Biochemist: How does a nanobody grip a site made of strands and loops, where greasy side chains lie among acidic ones and exposed backbone? The target is an ASCH domain-containing protein.

Its sequence: MFHHLKILPEHFIPVLEGVKLAELRKNDRNYQVGDILVLCEWNGEYTGEACEREVVHVADVGSYLPGYVLLSMRVANEADNIPSK

The starting nanobody, numbered sequentially along the chain: QLQLVESGGGLVQAGGSLRLSCTASGFSSTMGWFRQGPGKEREFVASILVRSGPTYYADSVKGRFTISRDNAKNTLYLQMNSLKSEDTAVYYCAASRRVRLFNADGFDYWGKGTRVTVSS

Backbone model:
Amino acid sequence: MFHHLKILPEHFIPVLEGVKLAELRKNDRNYQVGDILVLCEWNGEYTGEACEREVVHVADVGSYLPGYVLLSMRVANEADNIPSK
Amino acid sequence: QLQLVESGGGLVQAGGSLRLSCTASGFSSTMGWFRQGPGKEREFVASILVRSGPTYYADSVKGRFTISRDNAKNTLYLQMNSLKSEDTAVYYCAASRRVRLFNADGFDYWGKGTRVTVSS
Repeated sequence: MFHHLKILPEHFIPVLEGVKLAELRKNDRNYQVGDILVLCEWNGEYTGEACEREVVHVADVGSYLPGYVLLSMRVANEADNIPSK
Repeated sequence: QLQLVESGGGLVQAGGSLRLSCTASGFSSTMGWFRQGPGKEREFVASILVRSGPTYYADSVKGRFTISRDNAKNTLYLQMNSLKSEDTAVYYCAASRRVRLFNADGFDYWGKGTRVTVSS
């Protein structure tokens, strides 16, 4: 399953750098392990940048924030996730 | 290296249609079409995310152009309908190993281009 999501530039850049490995999201999409997040950089409008990440773990954080999950993610495949060269 | 070969350009009357093709020699995460008109900067036309399928269009072509892809043939298409003189340009097929929406700087591989001329 592919999920097309907006992400603010301040969070998008650490994802690209491999520093940010998780996304906190309202579970309105019923996220499952193996799903692909298409994270599209958005700052009031799409910037044209995006990346794909695979969900590898879904943590229910409803006791802290009702209806939300913490999505642990990894680079989806070497062609998409490694800078070209 | 990933190679891109465009075809389908030509001379067409305003209001007419044309279909561009681009054959890729290997995998990419994003493919797209860009164009450069006389005296203009290269501009985004359309793109498609290869794995997930979403498409993106420049406002100037929405409703008139359709990007699509044949996975089995590794071929990208641009169906251009209701052509206008403003669509006259060299059209470039482009690809990125990474997911991109529409920024030219994010595309690493480029075809040589195919010329489209729209006469009034």

Structural biologist: It has to combine nonpolar packing with well-placed polar partners. Here the binder's CDR3 loop, from V99 to N103, lies along target residues Y46 to E52. Every structure and change in binding we discuss is computed, not measured.

Biochemist: Call the best design so far the template. Could R100T with L101F boost its affinity?

Structural biologist: No, the pair likely reduces binding. Binder R100 forms a salt bridge with target E49, while L101 rests against target C40, G48 and A50. Threonine removes the charge and phenylalanine adds bulk, but the variant has no reliable pose to show which matters.

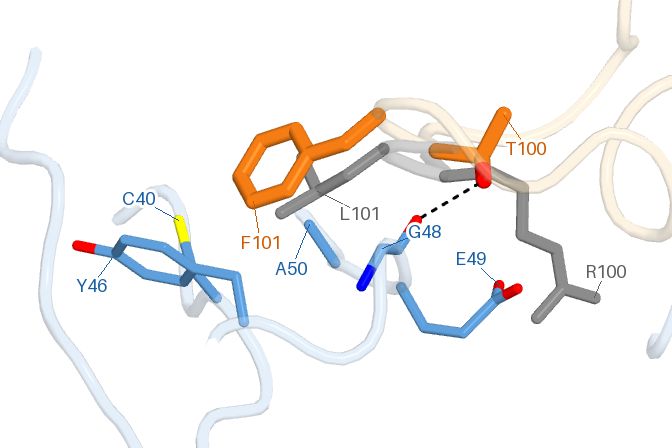
R100T and L101F, with old side chains gray, new ones orange, and target C40, Y46, G48, E49 and A50 blue. Only one of the repeated predictions is pictured each time, with dashes for its possible hydrogen bonds; only those that persist from model to model count as bonds in the text.

Biochemist: Does N103F make a better binder?

Structural biologist: No, a worse one is predicted. The asparagine hydrogen-bonds to target E49 and the backbone of T47. The ring's placement is uncertain, but it cannot replace those bonds.

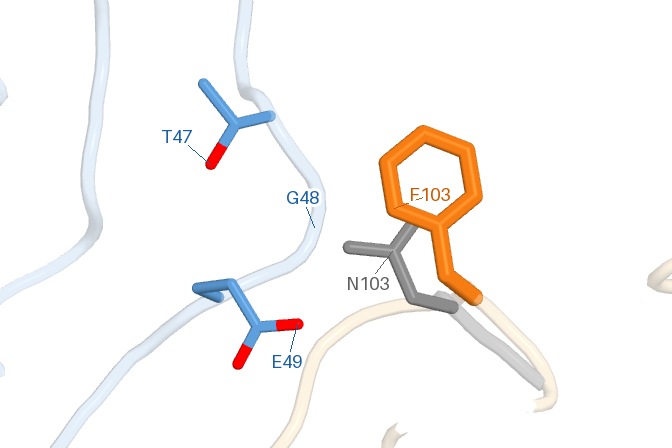
N103F laid onto the template's pose, beside target T47, G48 and E49.

Biochemist: Suppose S52L were present. Would binding be poorer?

Structural biologist: Yes, it is expected to be. Binder S52 sits against target F2. Leucine may be too large there, though no dependable pose confirms that.

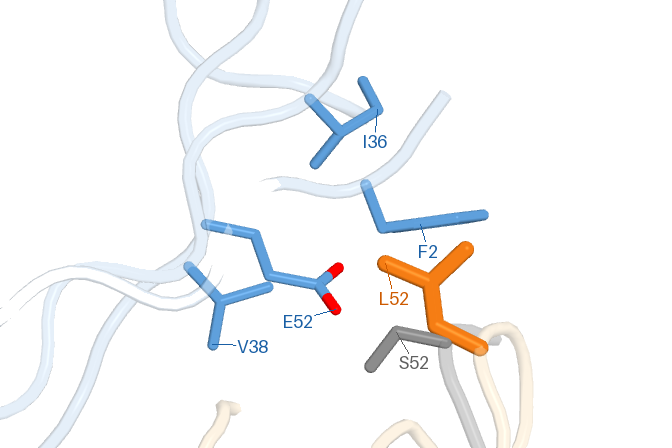
S52L laid onto the template's pose, near target F2, I36, V38 and E52.

Biochemist: Could N103Y strengthen binding?

Structural biologist: No, it likely weakens it, and the pose is unresolved. Tyrosine's hydroxyl probably lies too far out to reproduce the amide's bonds to target T47 and E49.

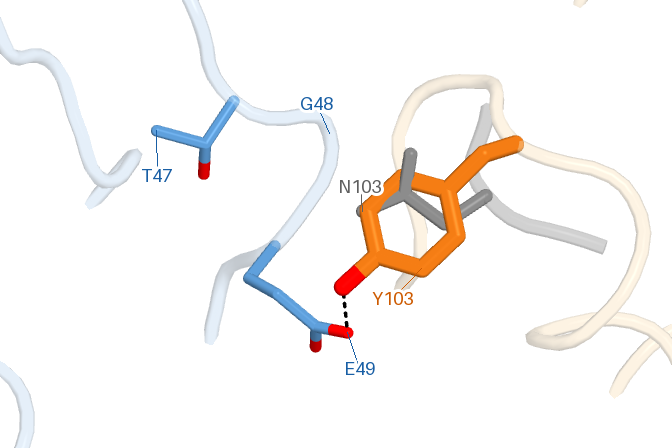
N103Y beside target T47, G48 and E49.

Biochemist: Does S52M improve the binder?

Structural biologist: No, it is modelled as worse, with no settled pose. Methionine is more flexible than leucine, yet it too may overfill serine's place beside target F2.

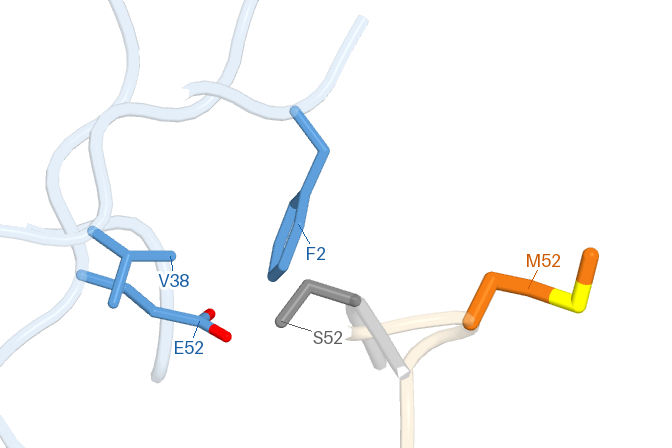
S52M near target F2, V38 and E52.

Biochemist: Suppose the binder carried L49R. Would it bind less well?

Structural biologist: Yes, far less well, by prediction. The leucine only grazes target V38, so its contacts hardly explain so large a loss. A long, charged side chain may be hard to accommodate, but its position is uncertain.

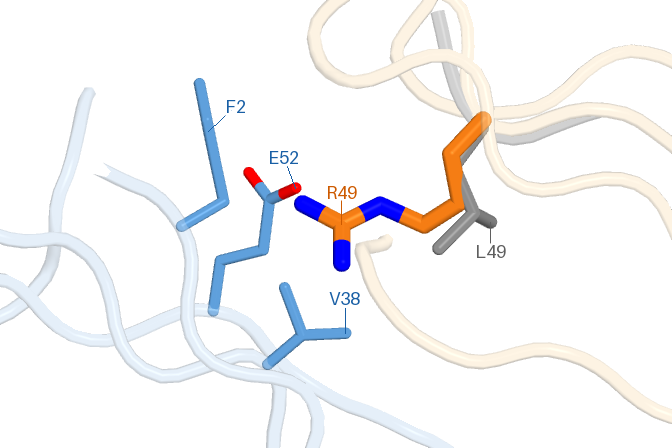
L49R laid onto the template's pose, near target F2, V38 and E52.

Biochemist: Could S29G with F102Y raise affinity?

Structural biologist: No, predicted affinity falls, and no clear pose emerges. Binder S29 brushes target A79 and D80, and F102 lies on target Y46, T47 and G48. Glycine might loosen its loop, or the added hydroxyl might fit badly.

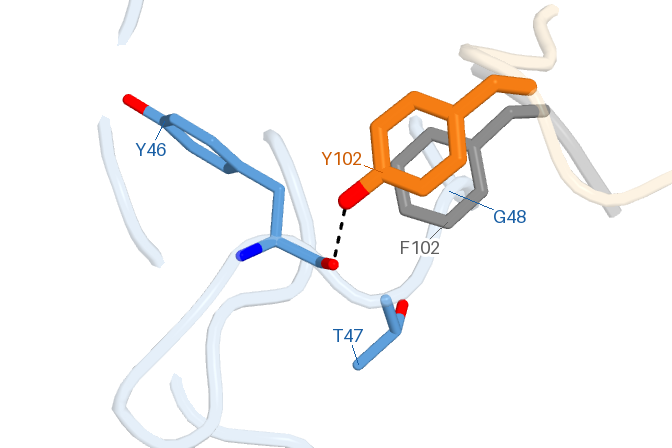
F102Y beside target Y46, T47 and G48.

Biochemist: Does L101F alone make a better binder?

Structural biologist: No, the prediction is a worse one, without a trustworthy pose. Leucine fits against target C40 and A50 while its backbone hydrogen-bonds to that of target G48. A broad ring could disturb both.

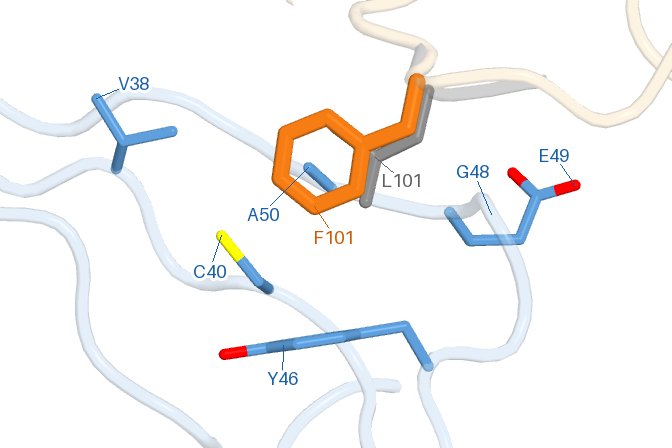
L101F among target V38, C40, Y46, G48, E49 and A50.

Biochemist: Suppose S29K accompanied L101F. Would that be poorer than the template?

Structural biologist: Yes, computed binding is poorer, and the pose again doubtful. Putting lysine near target D80 might offer a charge partner, but it does not make up for L101F.

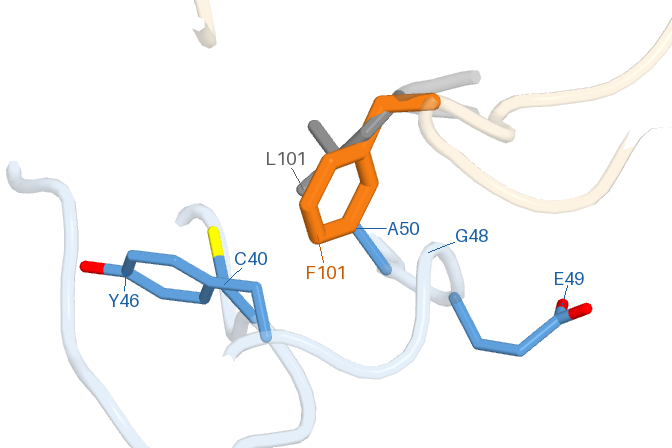
L101F among target C40, Y46, G48, E49 and A50.

Biochemist: Could S29N with D108Q boost binding?

Structural biologist: Yes, a gain is predicted, and this variant becomes the template. Binder N29 brushes target N77 and D80 instead of A79 and D80, while binder position 108 has no lasting contact either way. Target H4 gains a hydrogen bond from binder S52 but loses its bond and packing with binder Y56, and binder V99 leaves target C51. These shifts don't clearly explain the gain, and neither mutation can take sole credit.

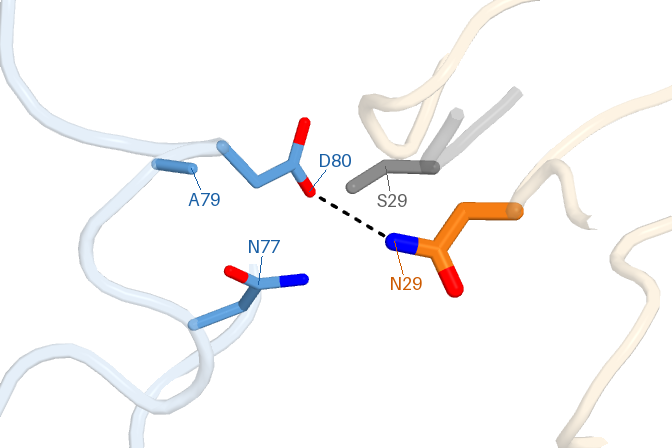
S29N near target N77, A79 and D80.

Biochemist: Does V99L improve this template?

Structural biologist: No, it is predicted to be far worse. Leucine keeps valine's packing on target A50 and E52 and adds C51, but the backbone hydrogen bond to target D80 disappears, as does binder N103's packing on target G48. The longer side chain may displace the loop.

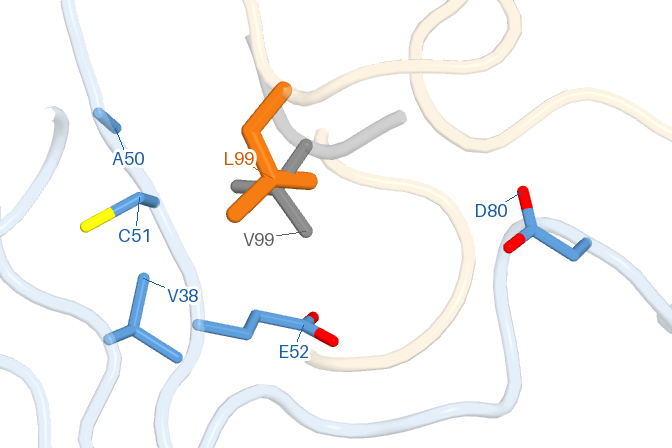
V99L among target V38, A50, C51, E52 and D80.

Biochemist: Suppose L49I and V99L came together. Would binding suffer?

Structural biologist: Yes, greatly, according to the prediction. Binder L49 lightly touches target H4 and V38, and changing its branching does not rescue V99L. With no credible pose, the new contacts are unknown.

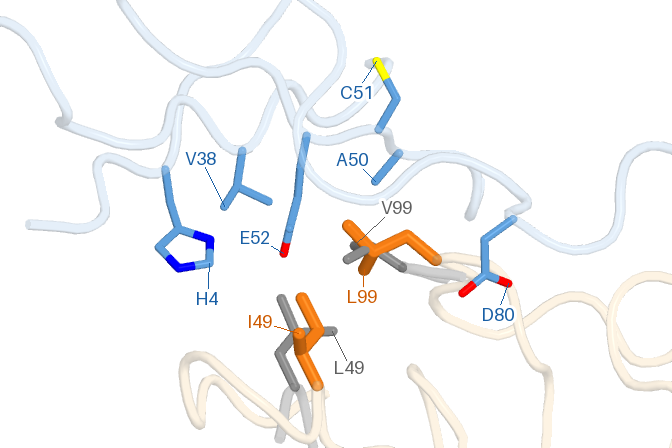
L49I and V99L near target H4, V38, A50, C51, E52 and D80.

Biochemist: Could R51H with Y56P increase affinity?

Structural biologist: No, a large drop is expected, with the pose undetermined. Binder R51 leans on target F2 and forms a salt bridge with E52, which the shorter, mostly neutral histidine would struggle to keep. Binder Y56 only skims target H4 and C40, but proline could distort the backbone. Either mutation might be responsible.

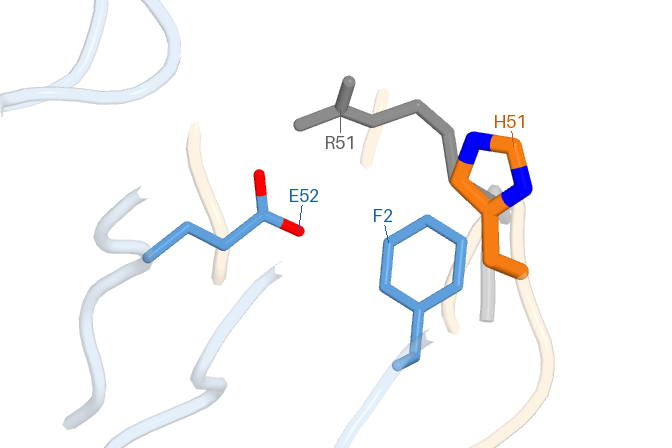
R51H laid onto the template's pose, beside target F2 and E52.

Biochemist: Does P54F make a better binder?

Structural biologist: Yes, it is modelled as better and joins the template. Both side chains contact target H4, but phenylalanine presumably offers the histidine ring a broader face. Binder V99 also regains target C51.

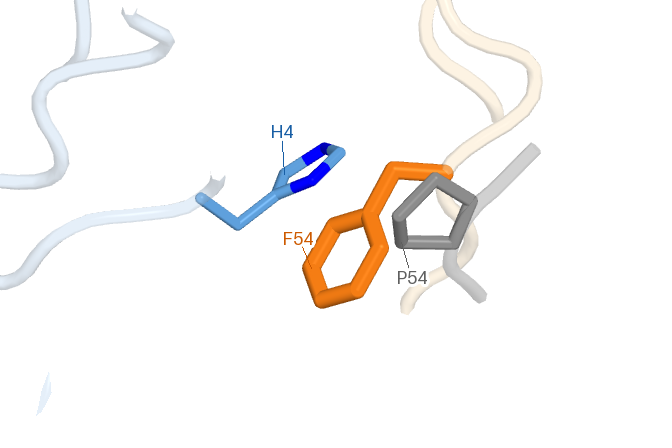
P54F beside target H4.

Biochemist: Suppose F54S and R100N were present. Would the binder be poorer?

Structural biologist: Yes, that is the prediction. Serine trades packing on target H4 for a hydrogen bond, and asparagine gives up the salt bridge to target E49, merely grazing G48. Binder R98 picks up target S84, but V99 loses target C51 and L101 loses target Y46. The missing ring and missing charge may both contribute.

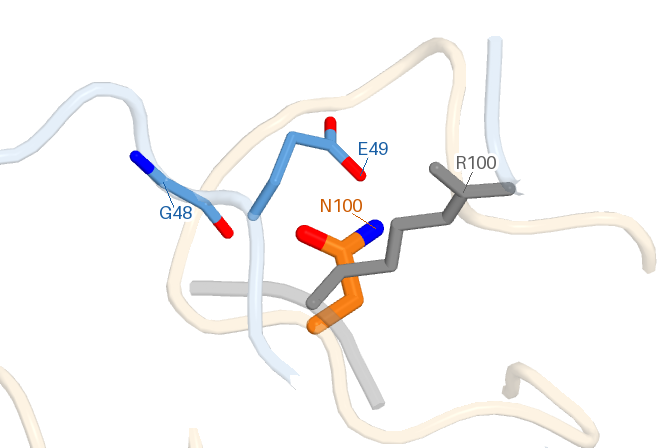
R100N near target G48 and E49.

Biochemist: Could V99L boost binding with F54 in place?

Structural biologist: No, binding likely stays level, so the template keeps valine. Both residues contact target A50, C51 and E52. Binder R100 gains packing on target E49, while L101 loses target C40 and A50. Leucine may cost less than before because this template already lacks the backbone bond to target D80.

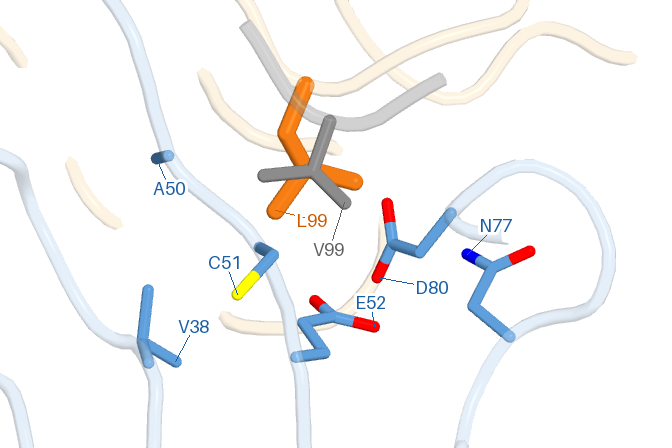
V99L among target V38, A50, C51, E52, N77 and D80.

Biochemist: Does S52A improve the binder?

Structural biologist: Yes, it is predicted to, and it is carried forward. Alanine stays against target F2 but drops the hydrogen bond to H4, and binder F54 now also reaches target F2, H3 and V38. Given the leucine and methionine results, small size seems more valuable here than that bond, perhaps because it lets the nearby ring settle.

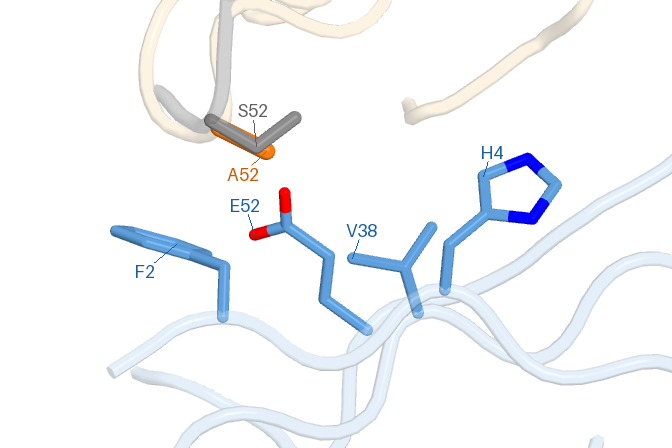
S52A near target F2, H4, V38 and E52.

Biochemist: Which design comes out best overall?

Structural biologist: The one carrying S29N, S52A, P54F and D108Q. It is predicted to bind far better than the start, with a confidently modelled interface.

Its sequence: QLQLVESGGGLVQAGGSLRLSCTASGFSNTMGWFRQGPGKEREFVASILVRAGFTYYADSVKGRFTISRDNAKNTLYLQMNSLKSEDTAVYYCAASRRVRLFNADGFQYWGKGTRVTVSS

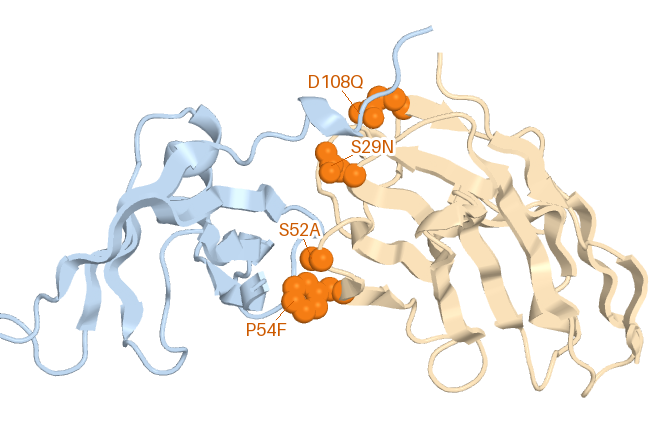
The whole final complex, target pale blue and binder pale orange, with side chains that differ from the start as orange spheres.

Biochemist: So what does this target want from a binder?

Structural biologist: The predictions favor an aromatic ring at binder position 54, covering target F2, H3, H4 and V38, with a small alanine at binder position 52 and Y56 hydrogen-bonded to target H4. In CDR3 they favor compact V99, aliphatic L101 with its backbone bond to target G48, and the N103 amide for target T47 and E49.

They also favor keeping binder F102 on the target's Y46 to G48 loop, and binder R51 and R100 opposite target E52 and E49, although those three, like binder positions 29 and 108, change only in paired mutations. On the binder, they argue against bulk at 52, aromatic rings at 101 or 103, arginine at 49, and leucine at 99, which is neutral at best.